Scientist: The target is an archaeal ArsC protein, with this sequence: MFGKKEKKVRVLFVEEKNDLVSQLAEHFTKEYFGNKYDVYSAGPKKDIIDCELISVMYQMGNDMRRQVSKDFKDRDYLRDEEDYDLIIFLQKSTFDEWAKRTPWQGKQILFELERTENFQATDDLELANCYSELIDRVSSWVKENMADPGKLRTMISA

The starting design is a minibinder of 63 residues: MSARELTLEEFEEEIVEKYGAPDALKALENPRFAVIVYSPVLNAWILVQQRSPDTVVAIVLPE

Here is the predicted structure of the unmutated complex.
């Protein structure tokens, strides 16, 4: 096919350690809307990806073993020869500290997602259920908010 | 099972030797990636990630 192709929107999800909801947002946006976005995630710090998250995702049929936590300087995984069109912060504290301090010129918005702070689990099964619910919430959030890149480019931080 | 954080020495003694899962050492070769390895002692799979030069996190997978 030799027709003109519209350039995909380059989106970066930001979370303090790039270890939980930013990885999920990247994963699901690639899965549902990879034809519309070049999707990445990072944080001002790096760590490992939450091990319980990888475990529960694996049991749900989603292989996260080769996903990595990245900081803003990771040239191998971010492929940042180009700017990002959208930089979506998933934590308020990270947005407050780092919006306007990143090396990218794209639109920076806050879409805060709940993390693990409110988990109420007394055993491993309940903990896995809490992670499953978190995964489902981020999946639904992606389906609801990432379907239309044009809409995102006009939004004010939510 | 909850994830456990282990020193490198604890990882070698428990995961590699005690649980008979030497393939877990592959987590040290590519510390950016998680590995899943079989323990014949536990008859279970173990997910392993190296968190830092001195620490490893491991979780025994259910079923």
């Amino acid at each position: 096919m030799f027709g003109k192709k519209e350039k995909k929107v380059r989106v970066l999800f930001v979370e303090e350690k790039n270890d939980l909801v930013s990885q999920l947002a990247e994963h699901f946006t690639k899965e549902y809307f990879g034809n519309k976005y070049d999707v990445y995630s990072a944080g001002p710090k790096k760590d490992i990806i939450d091990c319980e998250l990888i475990s529960v995702m694996y049991q749900m049929g989603n292989d996260m073993r080769r996903q990595v936590s990245k900081d803003f300087k990771d040239r191998d995984y971010l492929r940042d020869e180009e700017d990002y069109d959208l930089i979506i912060f998933l934590q308020k504290s990270t947005f407050d500290e780092w919006a306007k301090r990143t090396p990218w010129q794209g639109k920076q918005i806050l879409f805060e997602l709940e993390r693990t702070e409110n988990f109420q689990a007394t055993d491993d099964l309940e903990l896995a259920n809490c992670y499953s619910e978190l995964i489902d919430r981020v999946s639904s959030w992606v389906k609801e908010n990432m379907a239309d890149p044009g809409k995102l480019r006009t939004m004010i931080s939510a | 099972m909850s994830a456990r954080e282990l020193t490198l020495e604890e990882f070698e003694e428990e995961i590699v030797e005690k649980y008979g899962a030497p393939d877990a050492l592959k987590a040290l070769e590519n510390p950016r990636f998680a590995v899943i390895v079989y323990s014949p002692v536990l008859n279970a799979w173990i997910l392993v990630q190296q968190r830092s030069p001195d620490t490893v996190v491991a979780i025994v997978l259910p079923e």

Where do the two meet?

Colleague: Binder strands 3 and 4 cover a nonpolar patch formed by the target's I48, C51 and I54, flanked by its acidic D47 and E52. The binder loop around position 33 lies along target R65 to V68, its C-terminal loop meets target S55, Y58 and Q59, and its N-terminus reaches target D124. All structures and rankings here come from computation, with nothing measured.

Scientist: What does Q50L, on binder strand 3, do to the starting design?

Colleague: The mutant ranks lower. Both glutamine and leucine only graze target I48, so the contacts don't explain the drop. The starting design remains the current lead.

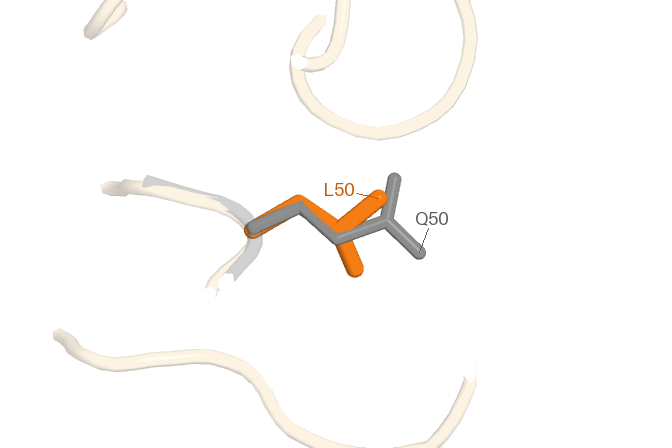
Q50L is shown with the old side chain gray and the new one orange; target residues, blue in close-ups, are too distant to appear here. Here and below, any dashes link polar atoms that lie close in one sampled model; a bond that most other predictions lack is treated as absent in the text.

Scientist: And L47F, on the same strand?

Colleague: Predicted affinity is far lower. Binder L47 rests against target C51 and I54, whereas the mutant has no reliably predicted placement. A rigid ring may fit that spot poorly, though there are no new contacts to confirm it.

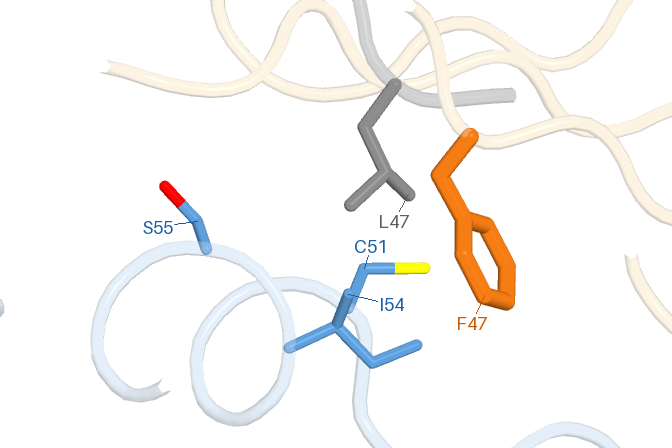
L47F is shown with target C51, I54 and S55.

Scientist: What about Q49W, R51K and I59R together?

Colleague: That mutant is much less likely to bind, by the model. In the current lead, Q49 hydrogen-bonds to the backbone of target I49, R51 forms a salt bridge with target D47, and I59 leans on target E52. With all three replaced, the docking is uncertain, and no single edit can be blamed.

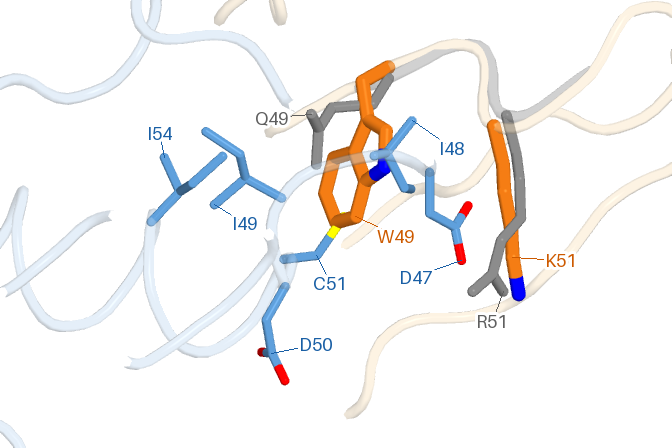
Q49W and R51K are laid onto the earlier pose, beside target D47 to C51 and I54.

Scientist: How does L47T with Q49I fare?

Colleague: It ranks lower. Binder residue 47 leaves target C51 and I54 for R65. Isoleucine at 49 still touches target I48, but its side chain cannot hydrogen-bond. The binder shifts, losing hydrogen bonds to target E52 and D124. Poorer coverage of the nonpolar patch is a plausible cause.

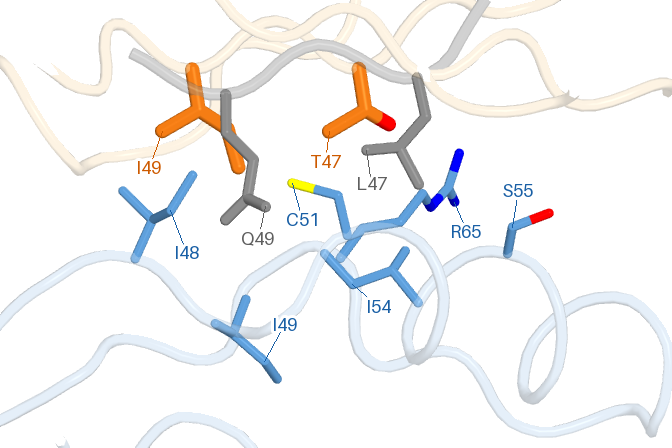
L47T and Q49I appear with target I48, I49, C51, I54, S55 and R65.

Scientist: What if the edit is L47W alone?

Colleague: Predicted affinity is about unchanged, so the current lead stays. Tryptophan keeps target I54 and trades C51 for M64 and R65, while hydrogen bonds elsewhere to target I49, E52 and D124 disappear. The gains may offset the losses. Since tryptophan is larger than phenylalanine, size alone cannot explain L47F.

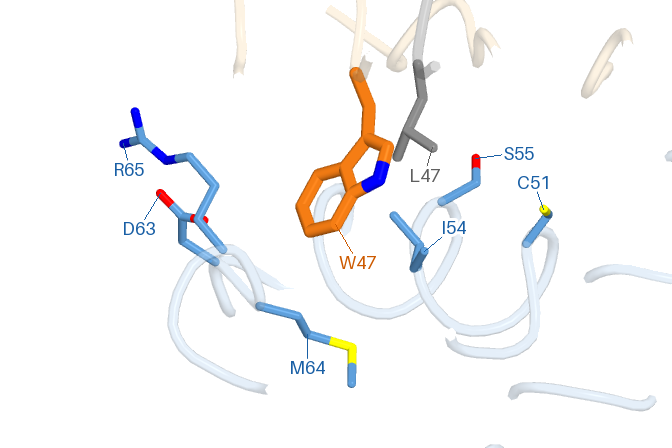
L47W is shown among target C51, I54, S55, D63, M64 and R65.

Scientist: And I36T on strand 2, paired with I59R on strand 4?

Colleague: The mutant ranks about level and isn't kept. Binder I36 lies against target Y58 and R65, whereas threonine hydrogen-bonds to R65. Arginine at 59 adds a salt bridge to target E52 and touches C51 and S55, but binder L61 loses target Y58. The new polar contacts seem to bring no net benefit.

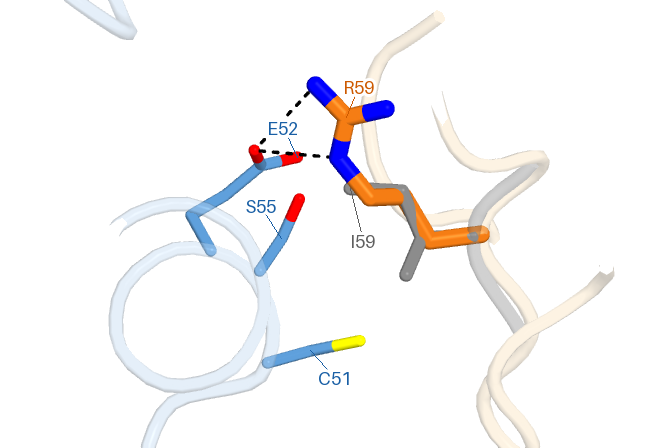
I59R is shown with target C51, E52 and S55.

Scientist: What happens with Q49W plus P62S?

Colleague: It ranks far lower. Originally, binder Q49 sits against target I48 and C51, and binder P62 against target Q59; the mutant cannot be placed with confidence. Both mutants containing Q49W fare badly, which suggests limited room at 49, but neither isolates that edit.

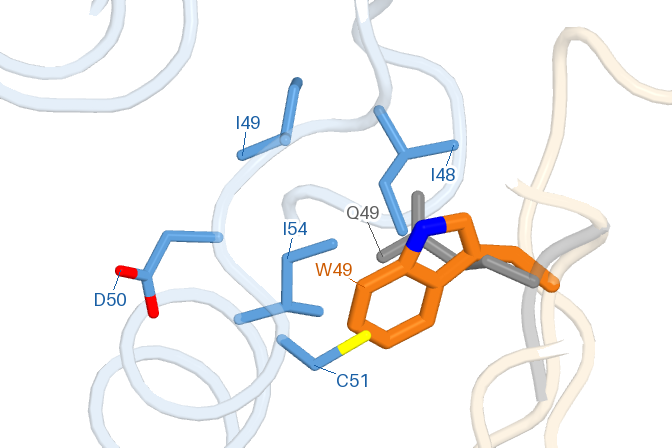
Q49W is overlaid on the earlier pose, with target I48 to C51 and I54.

Scientist: What about A3R, near the binder's N-terminus?

Colleague: By the model, binding is much less likely. Alanine's backbone hydrogen bond to target E52 gives way to an arginine salt bridge with the same residue, and binder M1 and S2 lose hydrogen bonds to target D124. The charge pair may come at the cost of unseating the terminus.

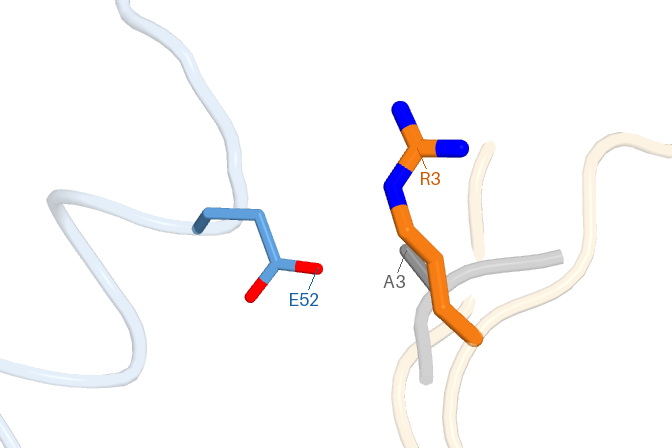
A3R is shown with target E52, the old binder laid onto the new pose.

Scientist: And R51I, back on strand 3?

Colleague: Predicted affinity is much lower. Binder R51 pairs with target D47 while lying against I48, and the mutant has no dependable pose. Isoleucine offers nonpolar surface but lacks arginine's charge and reach, so the salt bridge probably matters.

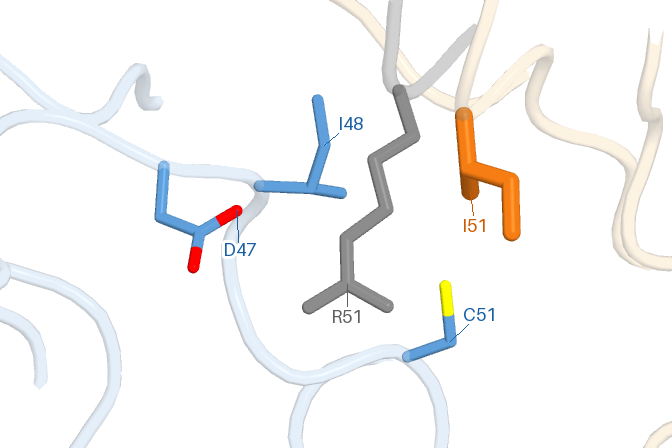
R51I appears beside target D47, I48 and C51.

Scientist: How do the loop edits F33Y and L61I do together?

Colleague: This mutant ranks higher and becomes the current lead. Tyrosine keeps phenylalanine's contacts with target R66 and V68. Binder residue 61 keeps target Y58 and exchanges S55 for Q59, while binder A34 loses its backbone hydrogen bond to target R65. These contacts don't reveal which edit helps.

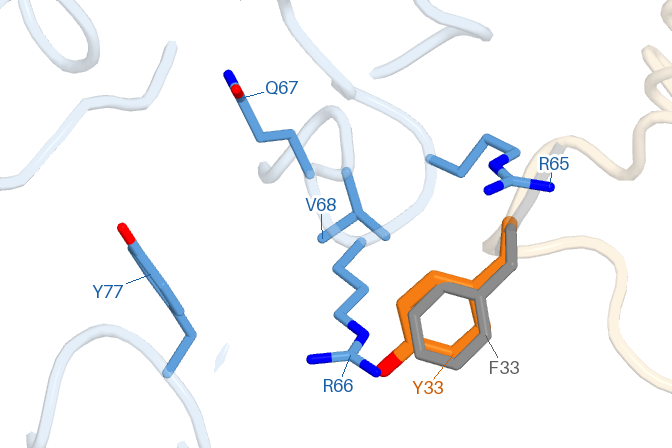
F33Y is shown with target R65 to V68 and Y77.

Scientist: From there, what do R32E, L47V and R51E do?

Colleague: They make binding far less likely, by the model. Binder R32 and R51 form salt bridges with target D74 and D47, respectively, and L47 covers target C51 and I54. No trustworthy pose emerges for the mutant. Glutamates facing aspartates would be expected to repel, which fits the R51I result, though the edits aren't separated here.

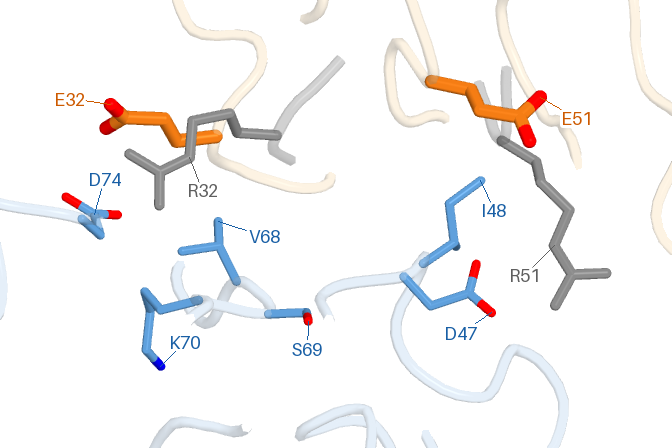
R32E and R51E are shown with target D47, I48, V68, S69, K70 and D74.

Scientist: What about Q49I by itself?

Colleague: Predicted affinity is higher, and the edit joins the current lead. Isoleucine gives up the hydrogen bond to target I49 but stays against I48 and C51, whose nonpolar character may suit it. Binder Y33 gains target Q67, and binder R32 leaves target D74 for K46 and I48. The earlier drop with Q49I could therefore reflect L47T or the different background.

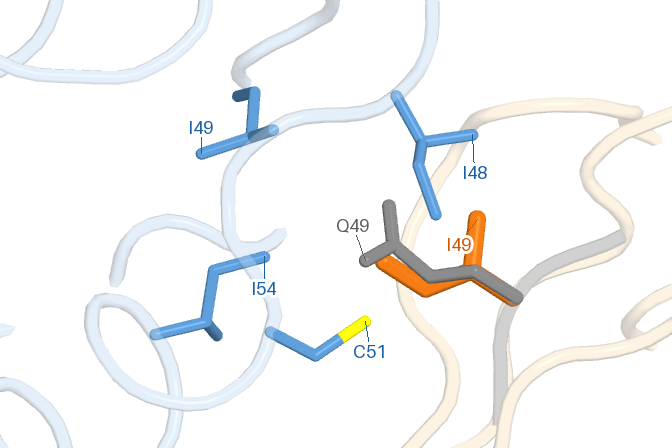
Q49I appears with target I48, I49, C51 and I54.

Scientist: And Q50V with I61H?

Colleague: That pair ranks much lower. Binder residue 50 still only brushes target I48. Histidine at 61 hydrogen-bonds to target S55 but abandons isoleucine's contacts with Y58 and Q59, and binder Y33 loses target Q67. Lost packing may outweigh the new bond, although Q50L warns that position 50 could contribute too.

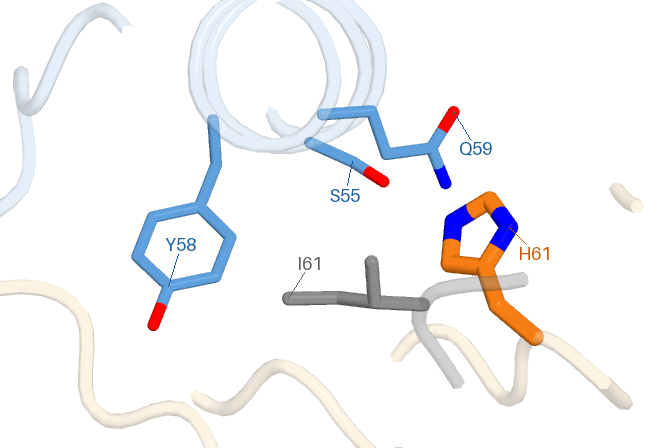
I61H is shown with target S55, Y58 and Q59.

Scientist: What does reverting with Y33F do?

Colleague: The mutant is less likely to bind, by the model, so tyrosine stays. Phenylalanine retains target R66, Q67 and V68 and even adds Y77, so the contacts don't account for it. This single edit does show that the hydroxyl is favored in this background, perhaps because the surroundings are partly polar.

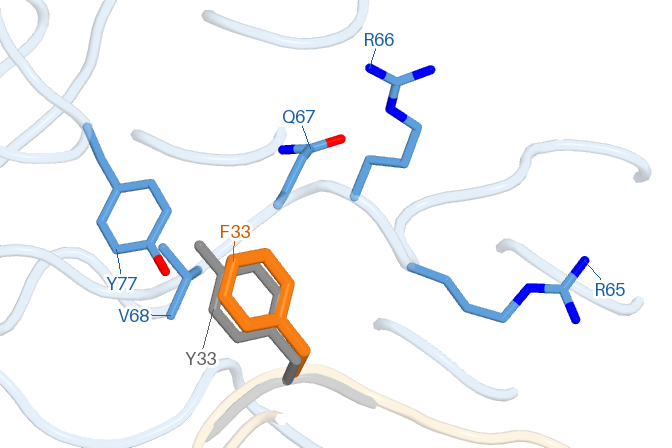
Y33F appears alongside target R65 to V68 and Y77.

Scientist: How about R32G, L47V and I49Q together?

Colleague: The mutant ranks higher and takes over as the current lead. Binder R32 touches target K46, I48 and V68 and hydrogen-bonds to the backbone of S69. Glycine gives up nearly all of that, but removes a positive charge beside K46. Valine at 47 keeps target C51 and I54 and adds S55. Glutamine at 49 regains the bond to target I49's backbone and trades C51 for I54. Less repulsion and a better fit may both help, but no edit earns the credit alone.

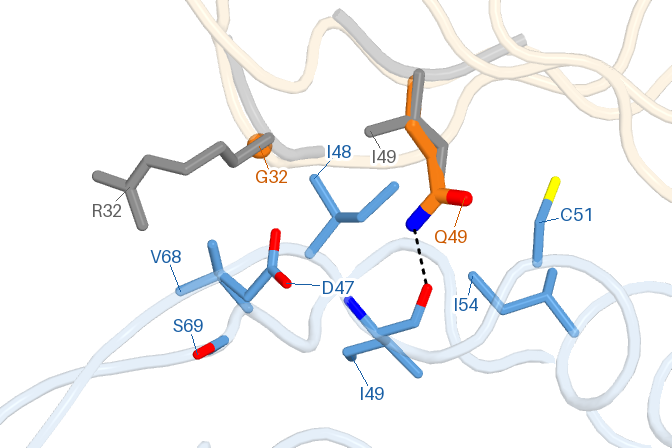
I49Q and R32G are shown with target D47, I48, I49, C51, I54, V68 and S69.

Scientist: And A3H, V47F and A58L?

Colleague: Predicted affinity is far lower. Histidine at 3 bonds to target E52 and D124 but lacks alanine's contact with C51. Phenylalanine at 47 extends to target Y58 and R65, while residue 58 loses its faint contact with target C51. The binder shifts, with its Y33 losing target R66 and Q67, and its Q49 losing target I48. Given L47F, the phenylalanine is a reasonable suspect, though the other edits may contribute.

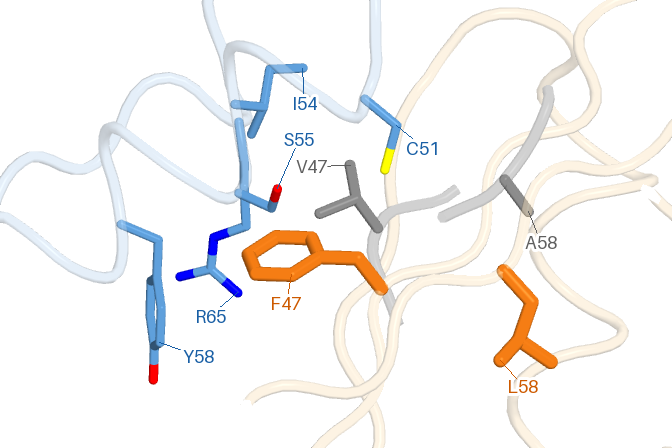
V47F and A58L appear with target C51, I54, S55, Y58 and R65.

Scientist: Which design is best overall?

Colleague: The one carrying R32G, F33Y, L47V and L61I, with glutamine restored at 49. It ranks far higher than the start, and its interface is confidently predicted. Its sequence is: MSARELTLEEFEEEIVEKYGAPDALKALENPGYAVIVYSPVLNAWIVVQQRSPDTVVAIVIPE

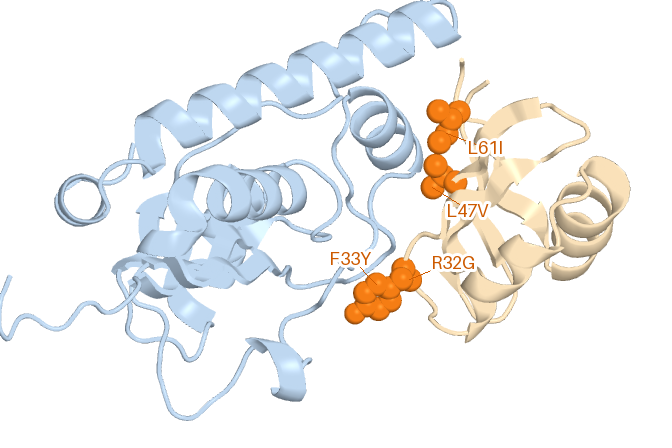
The final complex is shown with the target pale blue, the binder pale orange and the side chains that differ from the start as orange spheres.

Scientist: So what does this target want from a binder?

Colleague: The predictions favor aliphatic side chains, such as binder V47, V57 and I59, over the target's I48, C51 and I54, with arginine at 51 to pair with target D47. Binder position 49 can take glutamine for a hydrogen bond to the target backbone or, depending on context, isoleucine for packing. Around that center, they favor tyrosine at 33 along target R66 to V68, an aliphatic residue at 61 against target Y58, and alanine at 3, with the N-terminal backbone reaching target D124. Binder position 32 can do without a side chain.

They argue against phenylalanine at 47, arginine at 3, leucine at 50 and removing the positive charge at 51. Combined edits also cast doubt on tryptophan at 49, histidine at 61 and acidic side chains facing the target's D47 and D74.